A binder for this site has to cover a largely greasy surface while finding hydrogen-bond partners for the polar backbone that runs through it. The target is a gamma-glutamylcyclotransferase AIG2-like domain-containing protein from Hymenobacter, and the site spreads leucines, alanines and aromatic rings across strands, a helical stretch and loops.

Target sequence: MLGHLQFRALSPDEQTAYVFIYGTYLAQRYELEYGINLYHLDTFFCEVWVCQVQSEVVRLRSFTSRQPLLPYAALVRLPAL

The starting design is a three-helix minibinder of 67 residues: NLKIILLQFKSVESLEKYFENFLTELLEKFEEAVENSEDKIEEAIKLYAELLRIAKQFFILYAIFKD

Structure prediction before any mutation:
Amino acid sequence: MLGHLQFRALSPDEQTAYVFIYGTYLAQRYELEYGINLYHLDTFFCEVWVCQVQSEVVRLRSFTSRQPLLPYAALVRLPAL
Amino acid sequence: NLKIILLQFKSVESLEKYFENFLTELLEKFEEAVENSEDKIEEAIKLYAELLRIAKQFFILYAIFKD
């Protein structure tokens, strides 16, 4: 599998295809008219931003840090023990 | 939510233990549903979906705590 820097060197279309082939879908969130799908890719994460009006991928945001995960963690609902 | 979860779990180890206990219980219910009745296939599917949902949530929390 590609490392994060090698992934970033791909074109946006190649990145999108790579995420759909090799990514593990984790979660979804929404901002305005965008649906945002979070994937894990071995050593890094990637968000796929989809315009809900046009149903088009408009952005990919790949990252290794924890801060972009915080919006998804805020949505976590764990059963009481 | 996130602040409550972070206060409840002071370490990666306590989060891992919570998840292990949850997984053990849910897997037992899933196995019972699959083994004991054809009429429970819909219940087994729902339990599997819940397992996946919680596992993904655990993975996100684990990634945050481990960083």
């Amino acid at each position: 599998m590609l490392g994060h820097l090698q992934f970033r060197a791909l074109s946006p279309d190649e990145q999108t295809a790579y995420v759909f082939i090799y990514g593990t879908y984790l979660a979804q969130r929404y901002e305005l008219e965008y649906g945002i799908n979070l994937y894990h890719l071995d050593t890094f994460f990637c968000e796929v931003w989809v315009c809900q009006v046009q149903s088009e991928v408009v952005r990919l945001r790949s990252f290794t840090s924890r801060q972009p995960l915080l919006p998804y963690a805020a949505l976590v609902r764990l059963p009481a023990l | 939510n996130l602040k409550i979860i972070l206060l409840q779990f002071k370490s990666v180890e306590s989060l891992e233990k919570y998840f292990e206990n949850f997984l053990t219980e849910l897997l037992e219910k899933f196995e019972e549903a699959v083994e004991n009745s054809e009429d429970k296939i819909e219940e087994a599917i729902k339990l599997y979906a819940e397992l996946l949902r919680i596992a993904k949530q655990f993975f996100i929390l684990y990634a945050i705590f481990k960083d």

Every structure and every change in binding here is computed, not measured. Each round mutates the reference, meaning the best design so far, and is judged against it. Mutations are always in the binder, and target residues are marked as such.

Q: Does combining p.Ile5Met, p.Lys56Glu and p.Gln57Lys improve binding, or is it a liability?

A: It's a large predicted liability. In the starting design, Ile5 and Gln57 rest against target Val76, while Lys56 and Gln57 hydrogen-bond to the backbone of target Tyr25 and Arg77, respectively. The variant has no reliable pose. Glutamate cannot donate a hydrogen bond as lysine does, which may contribute, but the three mutations cannot be separated.

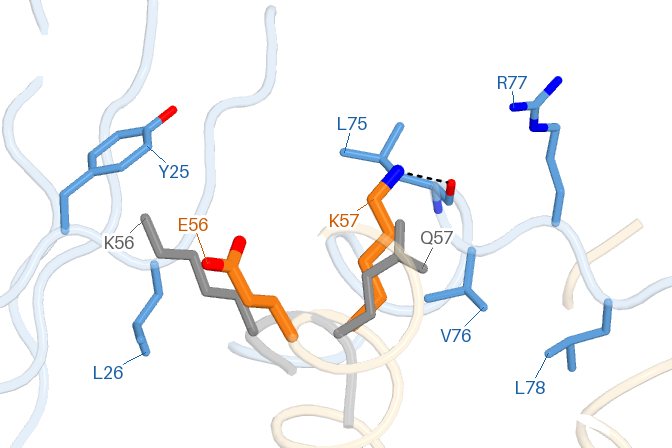
Close-up of p.Gln57Lys and p.Lys56Glu near target Tyr25, Leu26, Val76 and Arg77, with old side chains gray, new ones orange and target residues blue. These views use one predicted model apiece and draw its polar contacts as dashes; some don't hold up in repeat predictions, and the text doesn't count them.

Q: Quick sanity check on p.Asn1Met, p.Phe9Leu and p.Ile60Leu: gain, loss, or wash?

A: A predicted loss. Asn1 and Phe9 only graze the target, whereas Ile60, on the third helix, nestles among target Leu26, Tyr72 and Ala73. That makes position 60 the natural suspect, although the variant cannot be placed well enough to inspect its contacts.

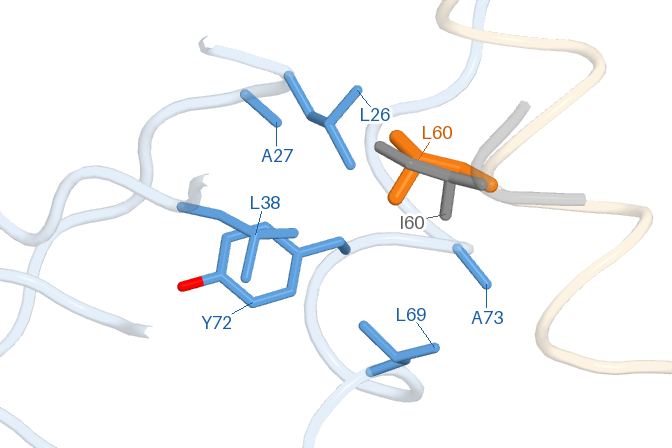
The p.Ile60Leu mutation beside target Leu26, Leu38, Tyr72 and Ala73.

Q: Which label fits p.Leu2Lys, p.Phe59Tyr, p.Leu61Asn and p.Asp67Thr together: beneficial, detrimental, or neutral?

A: Strongly detrimental, by prediction. In the reference, Leu2 covers target Ala73 and Ala74, Phe59 meets target Leu26, His40 and Phe45, Leu61 touches target Val76, and Asp67 bonds to the backbone of target Arg66. No convincing complex emerges for the variant, plausibly because it brings polar groups to several greasy patches at once.

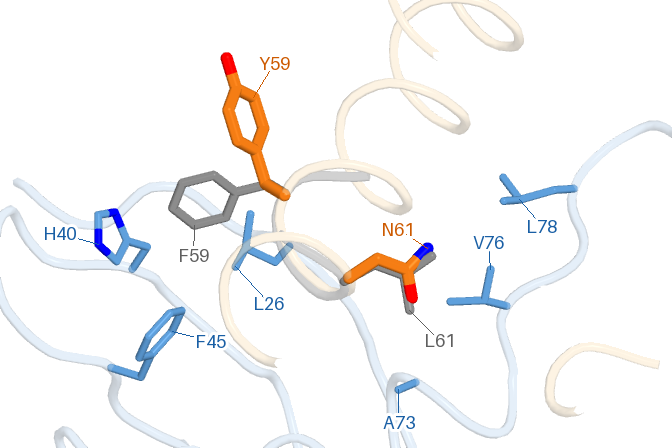
The p.Phe59Tyr and p.Leu61Asn mutations, laid onto the reference pose, with target Leu26, His40, Phe45 and Val76.

Q: Does p.Gln57Phe weaken binding?

A: Yes, it is predicted to. Gln57 both leans on target Val76 and hydrogen-bonds to the backbone of target Arg77. A phenyl ring offers no such bond and needs more room. Either could explain the result, but the new pose is too uncertain to tell.

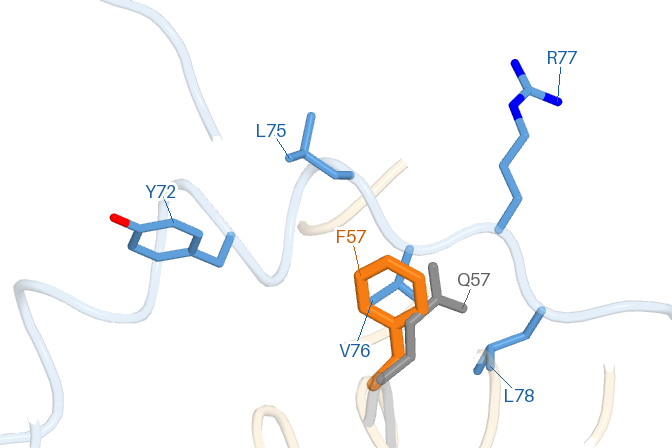
The p.Gln57Phe mutation near target Val76, Arg77 and Leu78.

Q: Do p.Tyr18Glu, p.Gln57His, p.Phe59Val and p.Ile64Gln improve binding, or are they a liability?

A: They're a major liability in the prediction. Besides altering positions 57 and 59, this round takes Tyr18's ring away from target Leu78 and Leu81, and puts an amide where Ile64 meets target Leu69 and Leu70. Lost hydrophobic cover is a reasonable guess, with no dependable pose to confirm it.

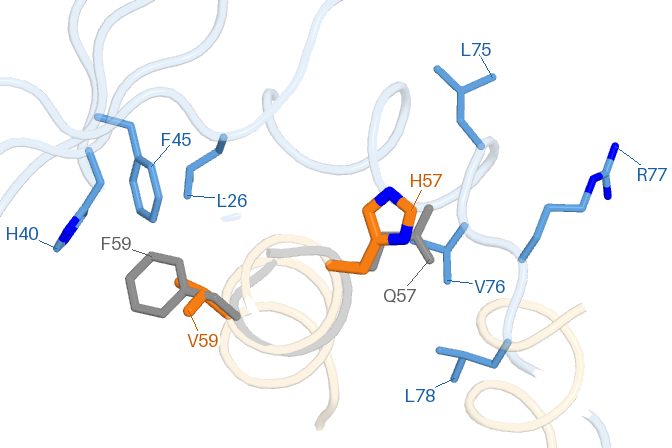
The p.Phe59Val and p.Gln57His mutations, laid onto the reference pose, with target Leu26, Phe45, Val76 and Arg77.

Q: Quick check on p.Ile5Lys, p.Phe22Leu, p.Leu61Ile and p.Ile64Leu: gain, loss, or wash?

A: A computed loss. Ile5 and Leu61 share target Val76, Phe22 lies against target Pro79, and Ile64 reaches target Leu69 and Leu70. Lysine would bring charge to a nonpolar spot and the others reshape the packing, but the variant's placement is unresolved.

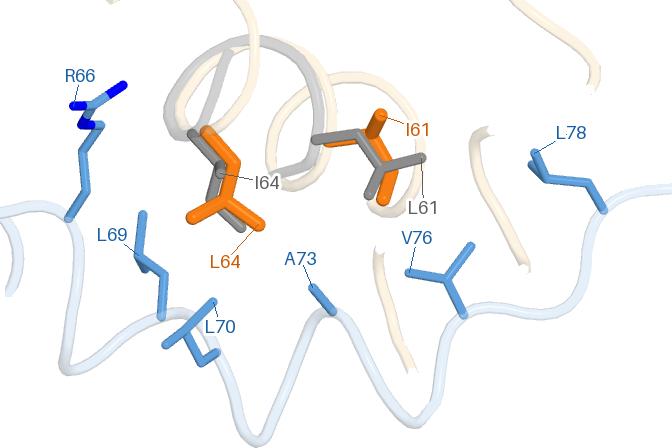
The p.Ile64Leu and p.Leu61Ile mutations with target Leu69, Leu70 and Val76.

Q: Is p.Ile60Leu on its own beneficial, detrimental, or neutral?

A: Detrimental to predicted binding. The fit against target Leu26, Tyr72 and Ala73 gives way to an uncertain pose. Leucine has the same atoms as isoleucine but branches one carbon farther from the backbone, so this pocket appears to care about shape as well as greasiness.

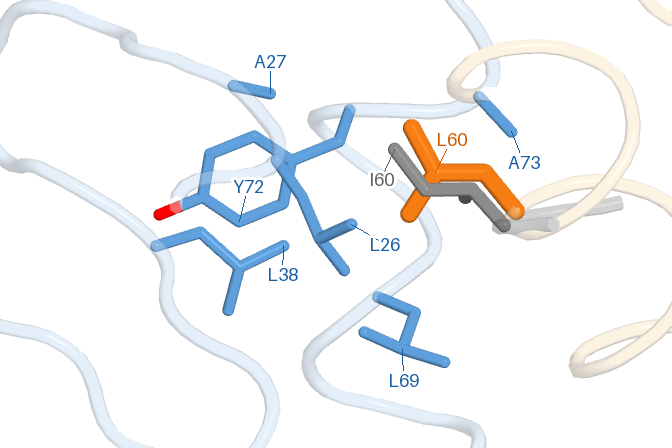
The p.Ile60Leu mutation among target Leu26, Leu38, Leu69, Tyr72 and Ala73.

Q: Do p.Phe22Trp, p.Phe59Ile and p.Ile60Val weaken binding?

A: No, predicted binding looks about the same, and the starting design remains the reference. Trp22 still meets target Pro79, and Val60 keeps isoleucine's partners. Ile59 holds target Leu26 but loses target His40 and Phe45, while Phe9 gains target Leu78 and Leu61 gains target Ala73. Gains and losses may cancel.

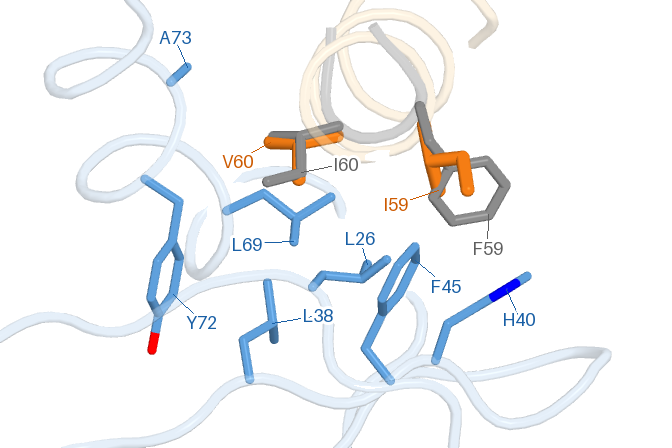
The p.Ile60Val and p.Phe59Ile mutations with target Leu26, His40, Phe45 and Tyr72.

Q: Does p.Phe59Ile alone improve binding, or is it a liability?

A: It improves predicted binding greatly, and this variant becomes the reference. Ile59 touches target Leu26, His40 and Phe45, just as the ring does. Elsewhere, Phe9 now engages target Leu78, and Phe22 and Glu25 reach target Leu81. The smaller side chain may let the whole binder seat better. By inference, p.Phe22Trp, p.Ile60Val or both mask that benefit in the previous round.

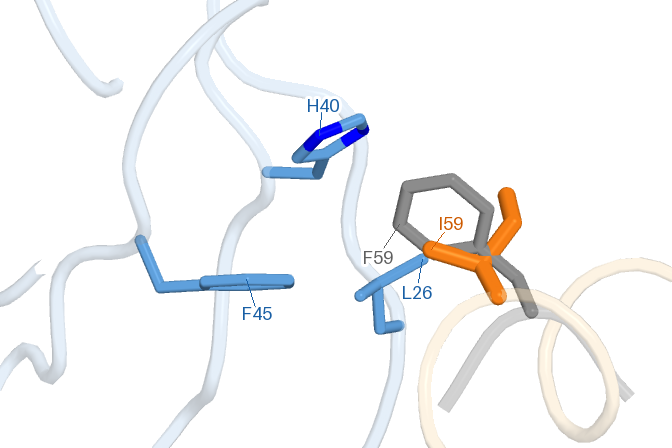
The p.Phe59Ile mutation against target Leu26, His40 and Phe45.

Q: Quick sanity check on p.Leu2Lys, p.Asn21Asp and p.Ile64Val: gain, loss, or wash?

A: A predicted wash, so the reference stands. Lys2 keeps only a faint touch on target Ala74, and position 21 stays marginal to target Leu81. Val64 stops packing against target Arg66 but retains its backbone hydrogen bond there, along with target Leu69 and Leu70. Arg53's bond to target Arg77 and Ile59's contact with target His40 disappear without an evident net cost.

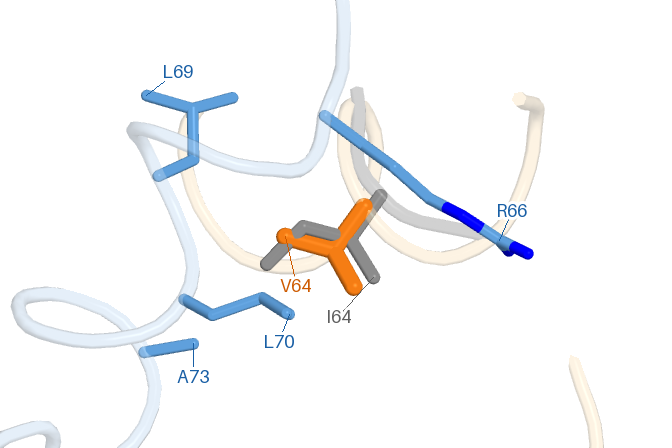
The p.Ile64Val mutation near target Arg66, Leu69 and Leu70.

Q: Which label suits p.Asn1Lys, p.Leu2Ile, p.Lys56Ala and p.Leu61Met: beneficial, detrimental, or neutral?

A: Detrimental, by a wide computed margin. In the reference, Asn1 and Lys56 hydrogen-bond to the backbone of target Val76 and Tyr25, respectively, while Leu2 and Leu61 between them cover target Ala73, Ala74 and Val76. The variant finds no trustworthy pose. Alanine cannot replace lysine's reach or its bond, though any of the four mutations could contribute.

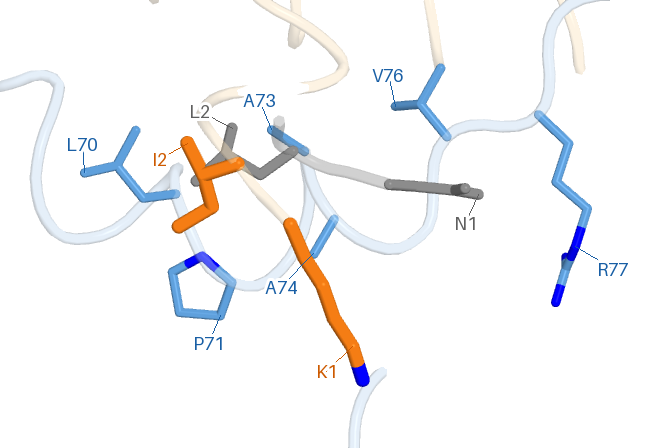
The p.Leu2Ile and p.Asn1Lys mutations beside target Ala73, Ala74, Val76 and Arg77.

Q: Do p.Asn21Asp, p.Ile54Val and p.Asp67Gln weaken binding?

A: No, they are predicted to strengthen it, and all three carry forward. Where Asp67 only brushes target Arg66, Gln67 hydrogen-bonds to the backbone of target Thr64 and Arg66 and lies against target Ser65 and Arg66. Its longer side chain ends in an amide that can both donate and accept, which suits exposed backbone. Val54 keeps target Pro79 but releases target Leu78, and Asp21 remains peripheral. Gln67 is thus the likeliest contributor, though it is not tested alone.

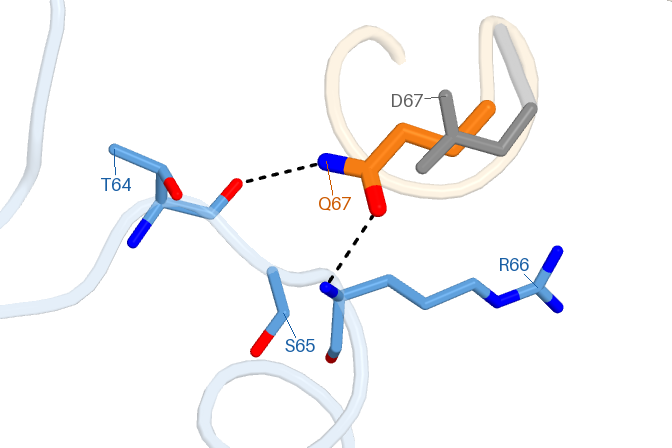
The p.Asp67Gln mutation beside target Thr64, Ser65 and Arg66.

Q: Do p.Leu2Val, p.Val54Tyr and p.Ala63Ser improve binding, or are they a liability?

A: They're a severe predicted liability. Each position keeps its partners: target Ala73 and Ala74 for Val2, target Pro79 for Tyr54, and target Phe45 for Ser63. Elsewhere, despite some new packing, Arg53 and Gln57 lose their bonds to the backbone of target Arg77, and Phe22 leaves target Leu81. The bulky tyrosine may nudge its neighbors away, or serine may sit poorly against a ring.

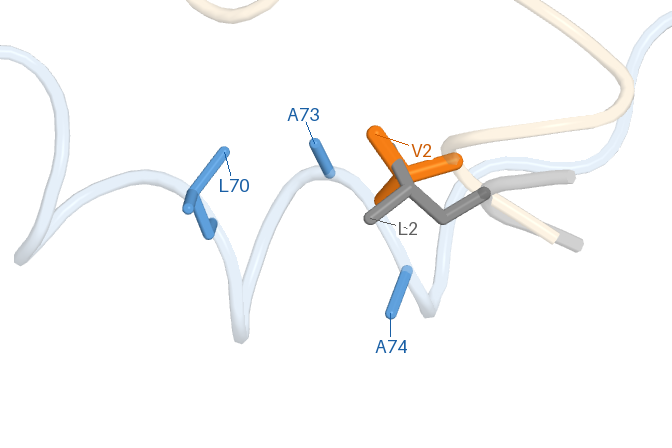
The p.Leu2Val mutation near target Leu70, Ala73 and Ala74.

Q: Gain, loss, or wash for p.Asn1Lys, p.Leu2Ile, p.Ile59Val and p.Ile64Leu?

A: Loss, as modelled. Lys1 makes no lasting contact, and Ile2 shifts from target Ala73 and Ala74 to target Leu70. Val59 keeps target Leu26 but no longer reaches target His40, and Leu64 loses the backbone hydrogen bond to target Arg66. Several small concessions may add up.

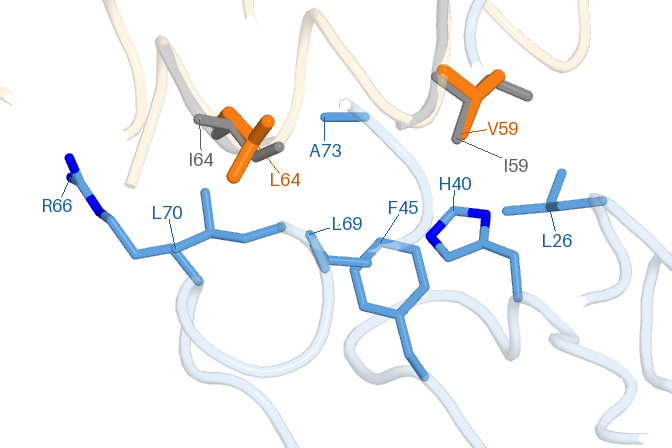
The p.Ile64Leu and p.Ile59Val mutations with target Leu26, His40, Arg66 and Leu70.

Q: Is p.Ile64Val by itself beneficial, detrimental, or neutral?

A: Neutral in the prediction, leaving the reference unchanged. Val64 again keeps target Leu69 and Leu70 and the backbone bond to target Arg66, while giving up packing on that arginine. Gln57's bond to target Arg77 also drops out. Isoleucine's extra carbon seems dispensable here.

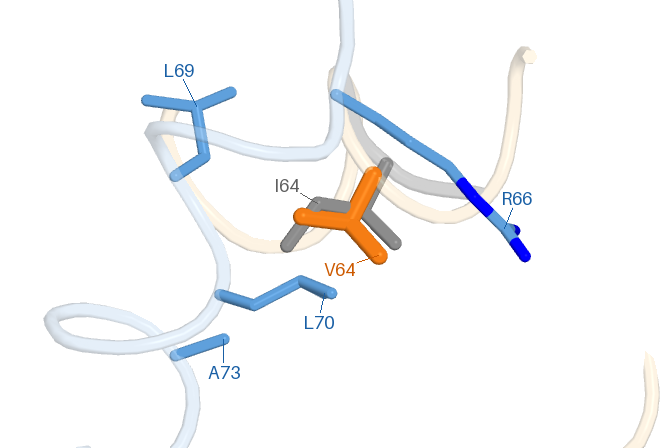
The p.Ile64Val mutation with target Arg66, Leu69, Leu70 and Ala73.

Q: Does p.Ile4Leu weaken binding?

A: No, computed binding looks unaffected, and the reference stays. Neither side chain at this first-helix position keeps contact with the target. Ile64's backbone bond to target Arg66 goes missing, with little apparent consequence.

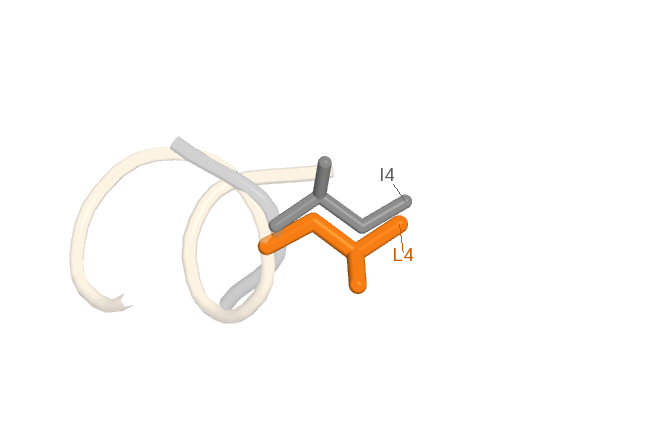
The p.Ile4Leu mutation, with no target residue close enough to draw.

Q: Do p.Ile4Leu, p.Lys40Pro, p.Ile64Val and p.Phe65Leu improve binding, or are they a liability?

A: They improve predicted binding, and all four enter the reference. Only position 64 has steady target contacts, and valine behaves there as it does alone, with Gln57 again losing its bond to target Arg77. Since p.Ile4Leu and p.Ile64Val are each neutral, the gain presumably involves Pro40, Leu65 or the combination. The contacts do not explain it.

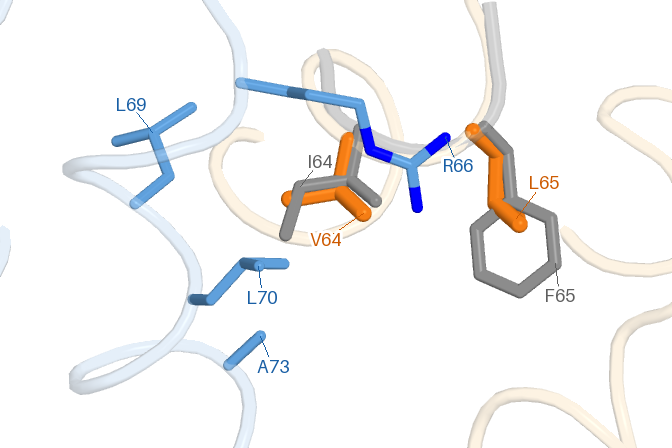
The p.Ile64Val and p.Phe65Leu mutations near target Arg66, Leu69 and Leu70.

Q: Quick sanity check on p.Leu47Val: gain, loss, or wash?

A: A computed wash, and it is not kept. Position 47 lies on the third helix but engages the target neither before nor after, so trimming it removes nothing from the interface.

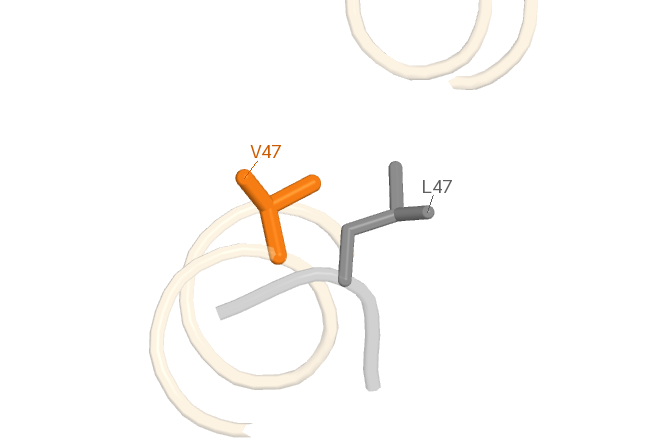
The p.Leu47Val mutation, with no target residue within drawing range.

Q: Which label goes with p.Lys3Thr, p.Phe30Arg and p.Glu50Leu: beneficial, detrimental, or neutral?

A: Neutral, by prediction, so none is adopted. Positions 3 and 30 stay off the interface, and Leu50 skims target Pro79 as lightly as glutamate does. Phe22 loses its contact with that proline, yet the overall result hardly moves.

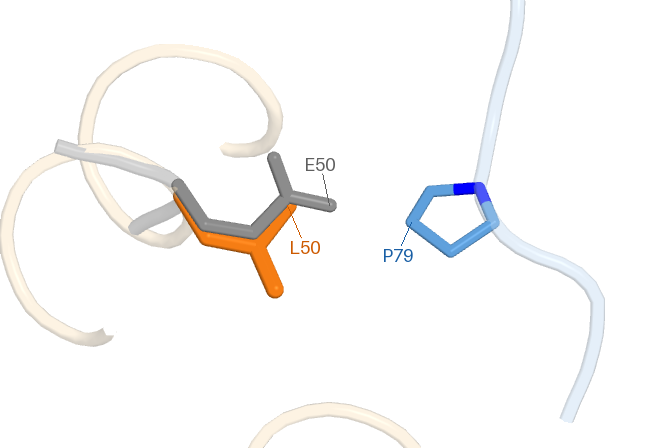
The p.Glu50Leu mutation near target Pro79.

The best design overall carries p.Ile4Leu, p.Asn21Asp, p.Lys40Pro, p.Ile54Val, p.Phe59Ile, p.Ile64Val, p.Phe65Leu and p.Asp67Gln. It is predicted to bind far better than the starting design, and its interface is modelled with confidence.

Its sequence: NLKLILLQFKSVESLEKYFEDFLTELLEKFEEAVENSEDPIEEAIKLYAELLRVAKQFIILYAVLKQ

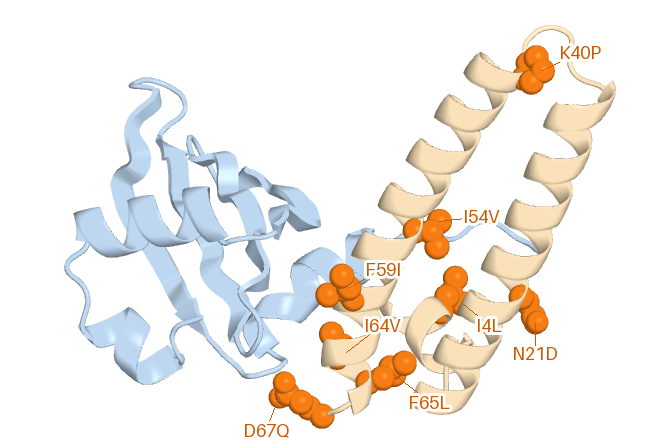
The whole final complex, with the target pale blue, the binder pale orange and side chains that differ from the start as orange spheres.

For this target, the predictions favor a third helix lined with compact, branched hydrophobic side chains. The firmest evidence concerns Ile59, against target Leu26 and His40, which does far better than phenylalanine, and Ile60, among target Leu26, Leu38, Tyr72 and Ala73, which does better than leucine. Position 64 accepts isoleucine or valine against target Leu69 and Leu70. The best design also keeps small nonpolar residues at 54 and 63, facing target Pro79 and Phe45.

Around that center, the favored design has Leu2, Ile5 and Leu61 covering the target from Leu70 to Val76, and the rings of Phe9, Tyr18 and Phe22 covering target Leu78, Pro79 and Leu81. Long hydrogen-bond donors meet the exposed backbone: Lys56 at target Tyr25, Arg53 at target Arg77, and Gln67 at target Thr64 and Arg66. Glutamine is preferred to phenylalanine at 57, although its hydrogen bond is absent from the best design, so fit may matter more than that bond.

The predictions argue against phenylalanine at 57 or 59 and leucine at 60. Less certainly, because those mutations arrive in groups, they also discourage polar residues across the hydrophobic patches, bulk at 54 and the removal of Lys56. Even an isoleucine-to-leucine swap deserves a check, since it leaves predicted binding unchanged at position 4 and weakens it at position 60.